Recognition of a putative ssDNA binding protein by a helical minibinder

A loop tyrosine stands out at the site on this target, a putative ssDNA binding protein: the starting 64-residue minibinder reaches it from two helices, touching both its side chain and its backbone. All structures and effects on binding described here are computed estimates, untested by experiment.

Target sequence: MILSVTGHRPNKLGGYSIEAYSKLLVLATDQLSQLMPEKVLTGMALGWDTAIAEACFNLGIPFIACIPFRGQEKLWPQQSQDKYDNLVSNAAEVVIVSSGGYSASKMNKRNRYMVDNSDKVLALWDGTQGGTGNCVAYATIKNKTSINCYGDFKNV

Starting binder sequence: QSFIEEFEEKFDELVKSSDKEEMFQKFVEELEKLRKDINDEDYEAAFEFIEKLEDYMMEYEENQ

Folding the sequences together gives this model.
């Protein structure tokens, strides 16, 4: 089974601390251990996407870094850019979905690419409007099962 | 330290704009220049706002 992921950025997941990130990594590891996907597509955004990539690496699950455009990370704090570079270097494949510069529409296009090339979606979504909600809605339109682990996140 | 106030003003201008994508791209260019001139600790305080703006733009683009 090929899994794609979508989820909130750190501002909705308890912030940018090591403690907040550790909860995401624990949850990602638990979810991937239950689902046992053949491979994972992640958008490499901060928050859920990053925790999934790290959990994949630790578990030996191949992941594909689906990058919306070169330089997605260029506005991030330096420590976050360094982590991104390290995780991307461990990806089984790197796909740059769009050419040109920074654009929100390219981020949505990257999410549609991931849904189109996967069997299921693992979401970390609190139900609010935004990019994660867009991605889950698209998965529904494409008849792809989405699994929302936000309930489990609240218990970590 | 007034970056939060500047970002809030830019966000308000963008929400009211008819050319949201163009305005967003100009804002990103300004932030890229600003990023080079400030330390990580000062920048992190504003980065949450940048992520909120990105999420707004993704929702706006999807509903067009």
């Amino acid at each position: 089974m090929i899994l794609s992921v979508t989820g909130h950025r750190p501002n909705k997941l308890g912030g940018y601390s090591i403690e907040a990130y550790s909860k995401l990594l624990v949850l990602a590891t638990d979810q991937l251990s239950q689902l046992m996907p053949e491979k994972v597509l992640t958008g490499m955004a901060l928050g859920w996407d990053t925790a999934i990539a790290e959990a994949c690496f630790n578990l030996g699950i191949p992941f594909i870094a689906c990058i919306p455009f070169r330089g997605q990370e260029k506005l991030w704090p330096q420590q976050s850019q360094d982590k991104y570079d390290n995780l991307v270097s461990n990806a089984a494949e790197v796909v740059i979905v769009s050419s040109g510069g920074y654009s929100a529409s390219k981020m949505n296009k990257r999410n549609r690419y991931m849904v189109d090339n996967s069997d299921k979606v693992l979401a970390l979504w609190d139900g609010t409007q935004g990019g994660t909600g867009n991605c889950v809605a698209y998965a529904t339109i494409k008849n792809k099962t989405s699994i929302n682990c936000y309930g489990d996140f609240k218990n970590v | 330290q007034s970056f939060i106030e500047e970002f809030e003003e830019k966000f308000d201008e963008l929400v009211k704009s008819s050319d949201k994508e163009e305005m967003f791209q100009k804002f990103v260019e300004e932030l890229e220049k600003l990023r080079k001139d400030i330390n990580d600790e000062d920048y992190e305080a504003a980065f949450e706002f940048i992520e909120k703006l990105e999420d707004y733009m993704m929702e706006y683009e999807e509903n067009q």

The tyrosine is the target's Y102. The binder's second helix lies against it and against the target's K74 and L75. The third helix runs from the target's Y16 and P77, past R9, to M107, N108 and N134. Each mutant is built from and compared with the reference, meaning the best design so far, which is initially the starting binder.

1. In comparison to the reference, the binder carrying V to A at position 28 shows a large predicted loss of affinity. In the reference, V28 on the second helix rests against the target's Y102. The mutant cannot be placed on the target with confidence, so its contacts are unknown, but alanine is probably too small to cover the tyrosine.

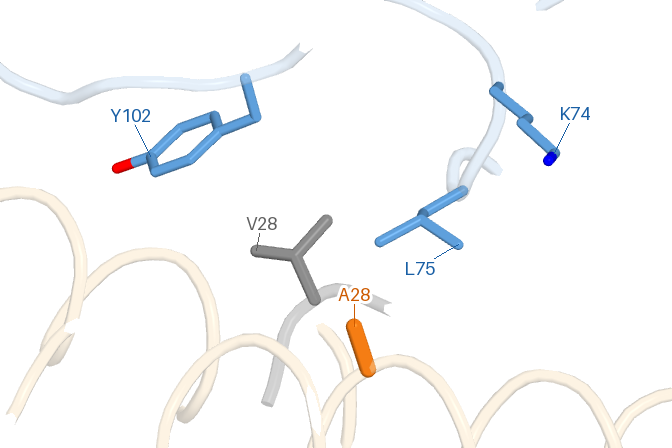
V to A at position 28 beside the target's K74, L75 and Y102, with the old side chain gray, the new one orange and target residues blue. Throughout, dashed lines are the polar contacts of just the one model drawn; the discussion ignores those that don't recur across predictions.

2. For E to F at position 54, the prediction is weaker binding. The glutamate, on the third helix, touches the target's Y102 and hydrogen bonds to it. Phenylalanine keeps the contact but cannot make the bond, and finds no new partner. Elsewhere, the binder's E51 gains a salt bridge with the target's R9, while its E59 loses a hydrogen bond to the backbone of the target's G130.

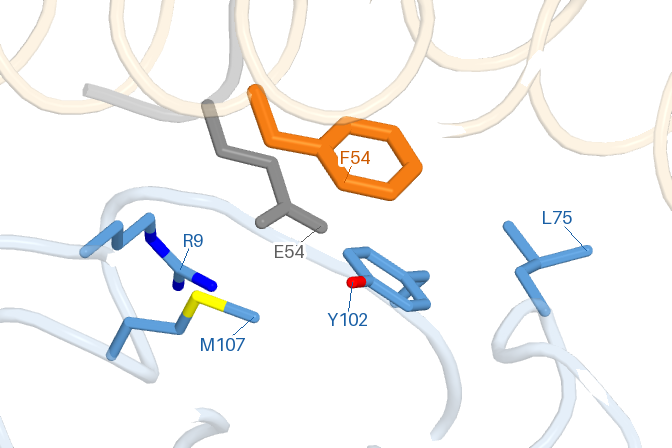
E to F at position 54, with the target's R9, L75, Y102 and M107.

3. With E to W at position 21, predicted binding goes down sharply. The binder's E21, on the second helix, has no steady contact with the target, yet the mutant yields no reliable model of the complex. The contacts do not explain this result.

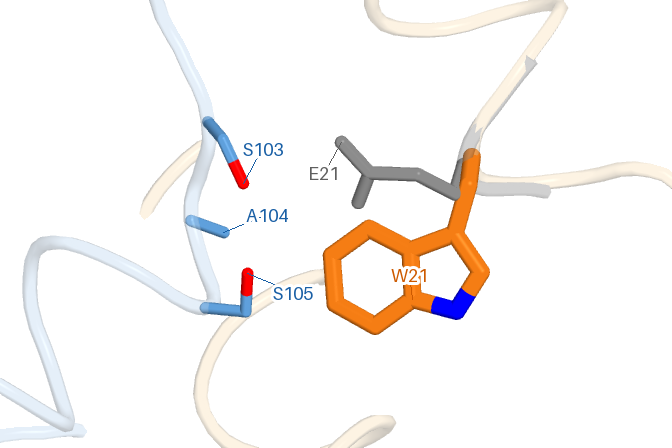
E to W at position 21, with the target's S103, A104 and S105.

4. Changing E to I at position 54 renders the binder more potent in the prediction, and this mutant becomes the reference. Isoleucine gives up the hydrogen bond to the target's Y102 but nestles among R9, Y102 and M107. The binder's E51 gains the salt bridge to R9, and its E61 a hydrogen bond to the target's N108. Since phenylalanine also brings that salt bridge, the likelier advantage is shape: a compact, branched side chain reaches neighbors that the flat ring misses.

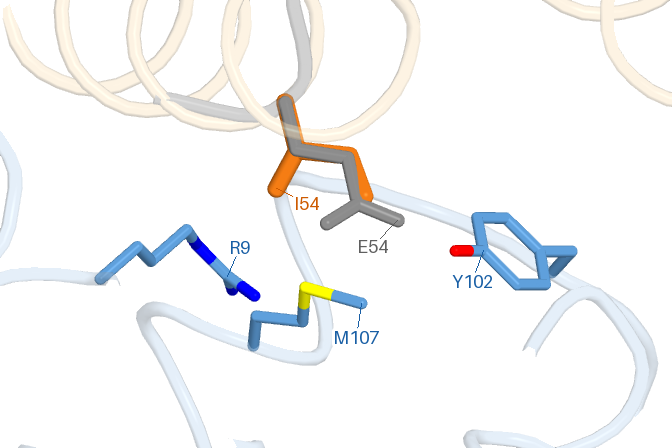
E to I at position 54, with the target's R9, Y102 and M107.

5. As for E to N at position 51, the mutant is expected to bind more loosely. The binder's E51, midway along the third helix, forms a salt bridge with the target's R9 and a hydrogen bond with Y16. Asparagine still touches R9 and bonds to Y16, but being neutral it cannot form the salt bridge, which plausibly accounts for the loss.

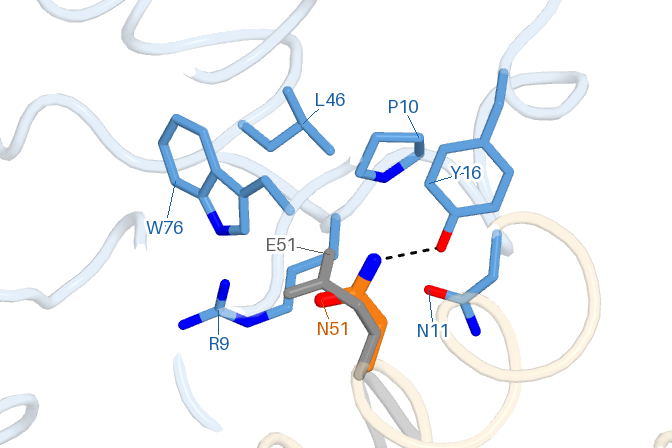
E to N at position 51, with the target's R9, P10, N11, Y16, L46 and W76.

6. Compared with the reference, the binder carrying E to Q at position 51 shows a large loss of computed affinity. Glutamine has the reach of glutamate without its charge, and no trustworthy binding geometry emerges. This again suggests that pairing with the target's R9 matters, though it leaves open why glutamine fares worse than asparagine.

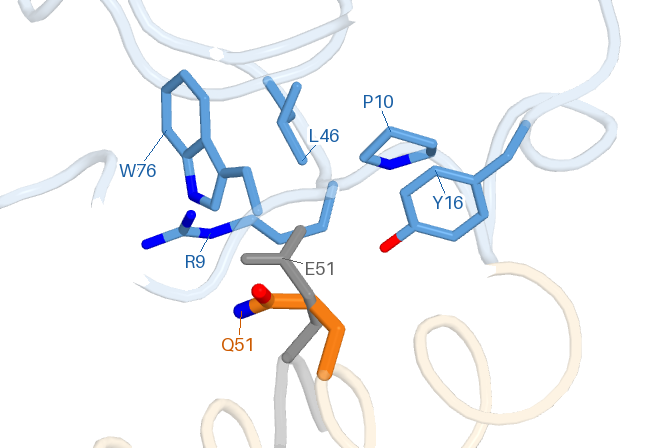
E to Q at position 51, with the target's R9, P10, Y16, L46 and W76.

7. For R to L at position 35 together with D to W at position 55, the prediction is much weaker binding. In the reference, the binder's R35 hydrogen bonds to the target's backbone at K74, L75 and W76, and its D55 forms a salt bridge with the target's R9. Neither replacement can play the same polar role. The mutant's placement is uncertain, and either change could be responsible.

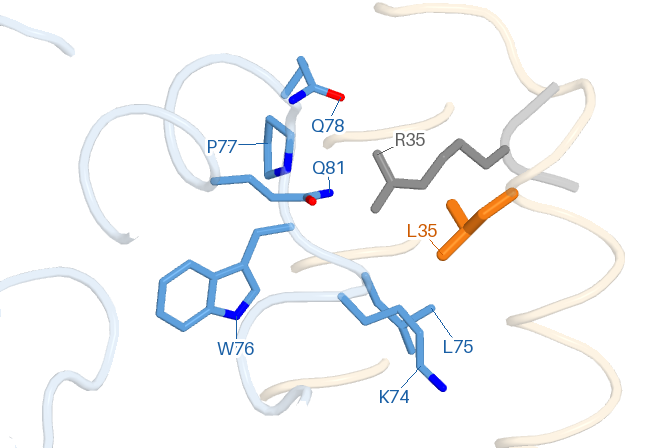
R to L at position 35, with the target's K74, L75, W76, P77, Q78 and Q81.

8. With E to L at position 44 and M to S at position 58, modeled binding falls steeply. The binder's E44 only grazes the target's P77, whereas M58 lies against A104, M107 and N108. Serine would leave much of that space empty, a reasonable suspicion, but the changes come together and the complex is not modeled with confidence.

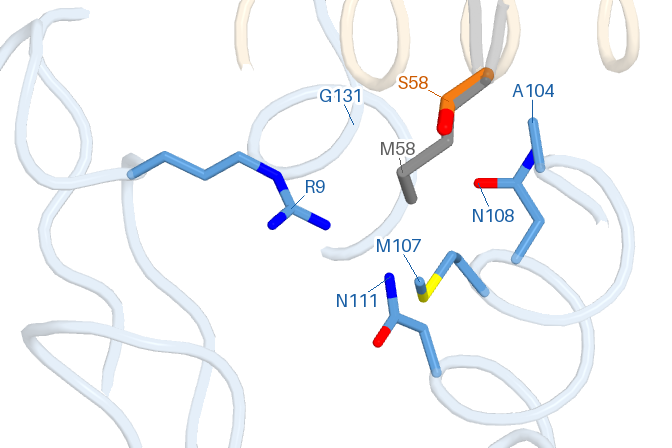
M to S at position 58, with the target's R9, A104, M107, N108, N111 and G131.

9. Combining E to M at position 51 with M to I at position 58 renders the binder far less potent by prediction. M51 touches the target's Y16 and W76 but makes neither the salt bridge nor the hydrogen bond of glutamate. I58 keeps the target's A104 and M107 and reaches R9, but the backbone hydrogen bond to N108 disappears. The binder's V28, E32 and F47 also lose touch with the target's L75, so the disturbance spreads well beyond the two changes.

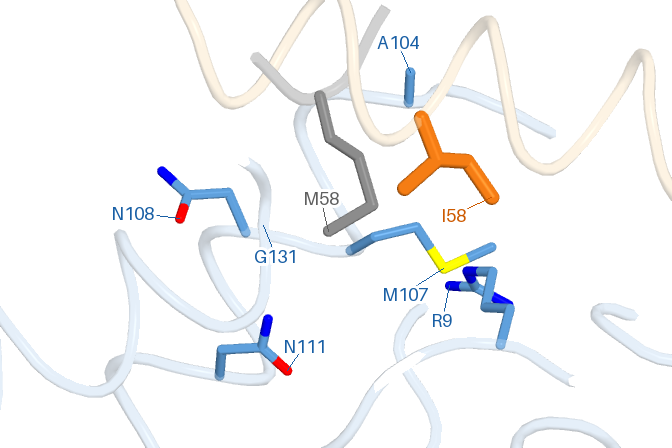
M to I at position 58, with the target's R9, A104, M107, N108, N111 and G131.

10. In the case of E to D at position 59, the mutant is predicted to bind more tightly, and it becomes the reference. The glutamate, late in the third helix, merely touches the target's Q129. Aspartate touches both Q129 and G130 and hydrogen bonds to N134, although the binder's E61 loses its bond to the target's N108. The shorter side chain appears to hold the same charge at a better distance from this polar patch.

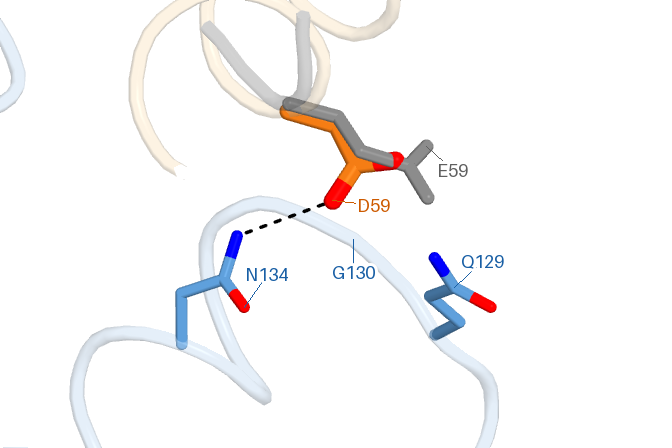
E to D at position 59, with the target's Q129, G130 and N134.

11. Relative to the reference, the binder carrying F to W at position 24 shows a large predicted drop in affinity. Both rings lean on the target's Y102 from the second helix, and the larger one adds no partner. Farther away, the binder's R35 loses its hydrogen bond to the backbone of the target's L75, while its Y43 gains contact with P77. These small differences hardly explain so large an effect.

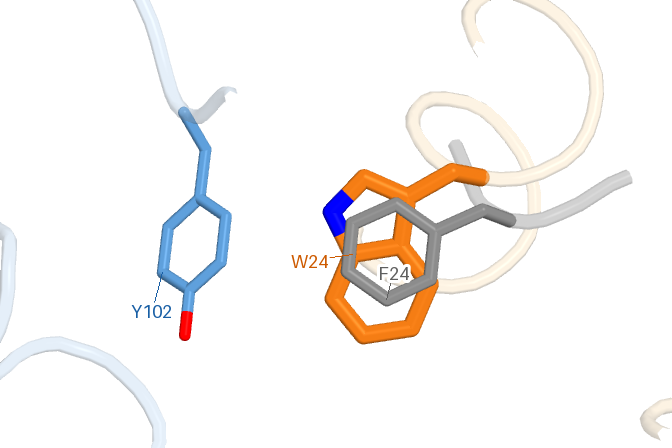
F to W at position 24, with the target's Y102.

12. For E to Y at position 32 with I to Y at position 54, the computed verdict is greatly weakened binding. The binder's E32 lies against the target's K74 and L75 and forms a salt bridge with K74, which tyrosine cannot do. At position 54, a ring displaces the isoleucine seated among the target's R9, Y102 and M107. No dependable arrangement of the complex results, and the two effects cannot be separated.

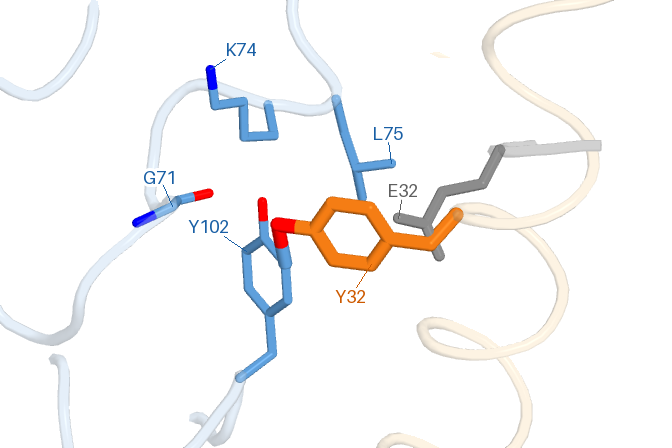
E to Y at position 32, with the target's G71, K74, L75 and Y102.

13. With F to Y at position 47, predicted binding goes down markedly. The binder's F47 sits in a largely nonpolar patch made by the target's Y16, L46, L75, W76 and P77. Tyrosine hydrogen bonds to the target's S80 but leaves L75 and W76, and the binder shifts, so that its Q25 and V28 lose their hold on the target's Y102. The added hydroxyl seems to be accommodated only at the expense of the wider fit.

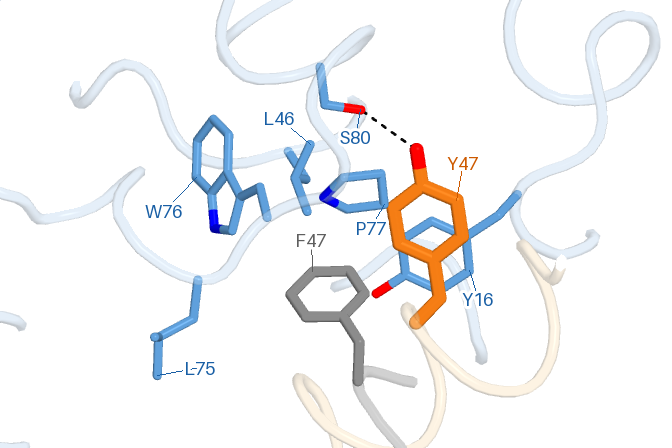
F to Y at position 47, with the target's Y16, L46, L75, W76, P77 and S80.

14. Pairing E to D at position 51 with I to F at position 54 makes the binder much less potent in the model. D51 preserves the salt bridge to the target's R9 and the hydrogen bond to Y16, whereas F54 touches only Y102, giving up R9 and M107. The binder's R35 also loses hydrogen bonds to the target's backbone at K74 and L75. Phenylalanine is suspect, given mutant 2, but the shorter acid may contribute.

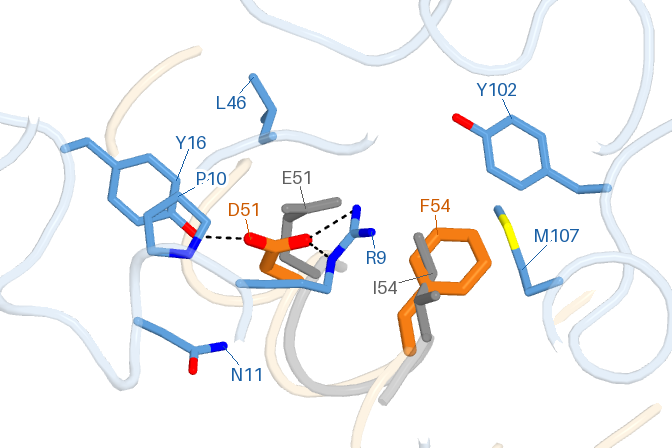
E to D at position 51 and I to F at position 54, with the target's R9, P10, N11, Y16, L46, Y102 and M107.

15. As for E to M at position 32, E to D at position 48 and N to F at position 63, the triple mutant is expected to bind far more loosely. M32 touches the target's L75 and Y102 but abandons K74 and the salt bridge. D48 adds a hydrogen bond to the target's Y16, and F63, like the asparagine before it, only brushes the target. The binder's D59 loses its bond to the target's N134. The lost polar pairings may outweigh the new one, though no change is tested alone.

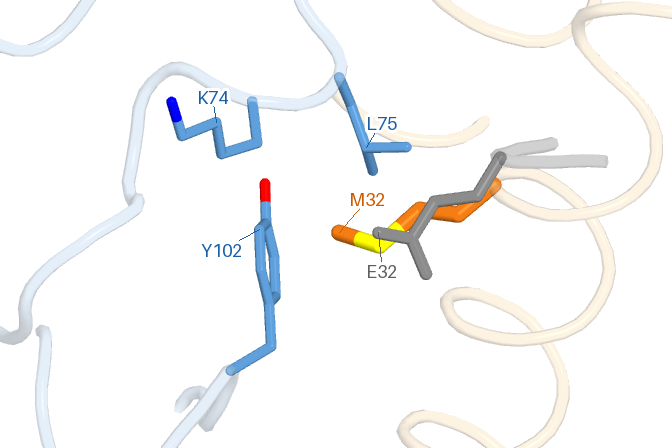
E to M at position 32, with the target's K74, L75 and Y102.

16. In comparison to the reference, the binder carrying R to K at position 35, E to I at position 44 and F to L at position 47 shows a predicted gain in affinity, and becomes the new reference. K35 retains hydrogen bonds to the target's backbone at K74 and W76, though not L75. Position 44 trades the target's P77 for Y16. L47 keeps the contacts of phenylalanine except the target's L75, which the binder's I50 now touches, while its Y43 gains the target's W76 and P77. The nonpolar surfaces seem to fit together better, but the credit belongs to the set.

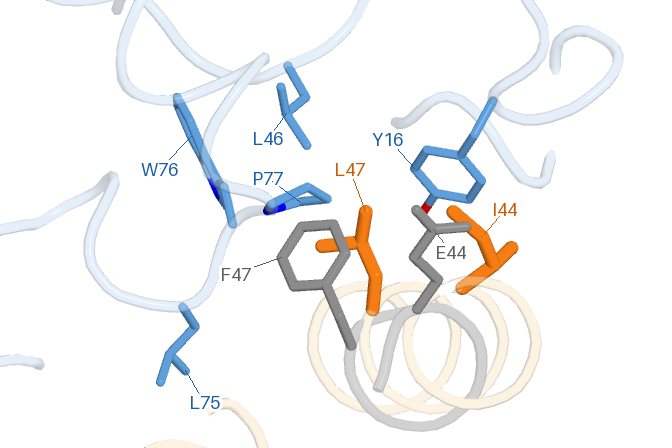
F to L at position 47 and E to I at position 44, with the target's Y16, L46, L75, W76 and P77.

17. For L to I at position 31 with K to R at position 52, the prediction is improved binding, and both changes are carried forward. In the reference, the binder's L31 scarcely reaches the target's L75, whereas isoleucine settles against it. Position 52 only skims the target's N11 with either side chain, and the binder's Y43 loses contact with the target's W76. Closer packing at L75 is a plausible reason, although neither change is isolated.

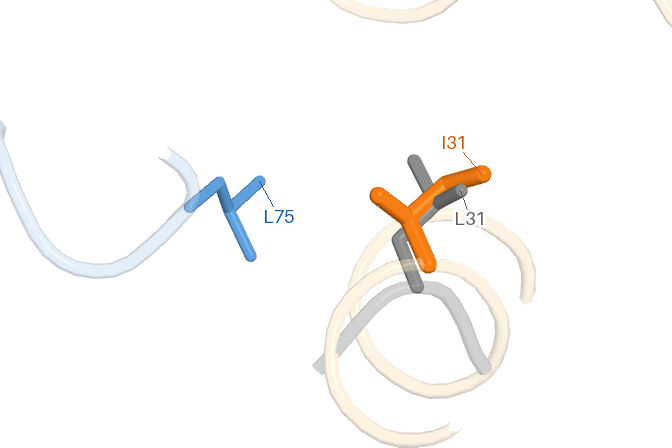
L to I at position 31, with the target's L75.

18. With E to D at position 61, predicted binding stays about where it is, and the reference is kept. Both acids, near the end of the third helix, touch the target's S105. Aspartate adds a hydrogen bond to the target's N108, with no evident benefit.

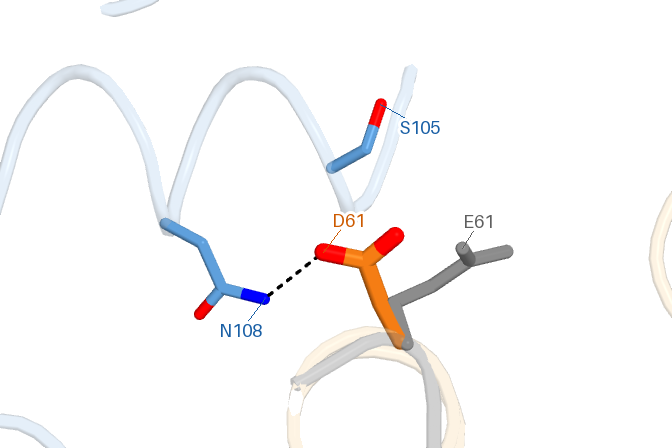
E to D at position 61, with the target's S105 and N108.

The best design is mutant 17, which accumulates the changes of mutants 4, 10, 16 and 17. Its interface is modeled with confidence, and it is predicted to bind far better than the starting binder.

Final binder sequence: QSFIEEFEEKFDELVKSSDKEEMFQKFVEEIEKLKKDINDEDYIAALEFIERLIDYMMDYEENQ

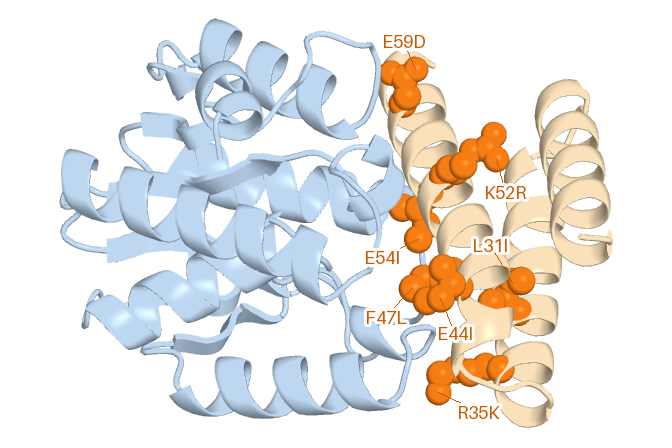
The final complex, with the target pale blue, the binder pale orange and the side chains that differ from the start as orange spheres.

The predictions favor closely sized nonpolar side chains around the target's Y102, L75 and Y16. Y102 is covered by the binder's F24, V28 and I54, and isoleucine at 54 does better than glutamate or any ring tried. The binder's I31, Y43 and I50 meet the target's L75, while I44 and L47 meet Y16, although the changes at 31, 44 and 47 are supported only in combination. Methionine at 58 lies against the target's A104, M107 and N108.

Among polar positions, the predictions favor glutamate at 51 for the target's R9 and Y16, and the shorter aspartate at 59 for Q129 and N134. On less direct evidence, they favor keeping an acid at 32 for the target's K74 and a basic hydrogen bond donor at 35 for the backbone around W76. Either acid serves at 61.

The changes to avoid, by the same predictions, are removing the charge at 51, shrinking 28 to alanine, placing tryptophan at 21 or 24, and putting tyrosine at 47 or an aromatic ring at 54.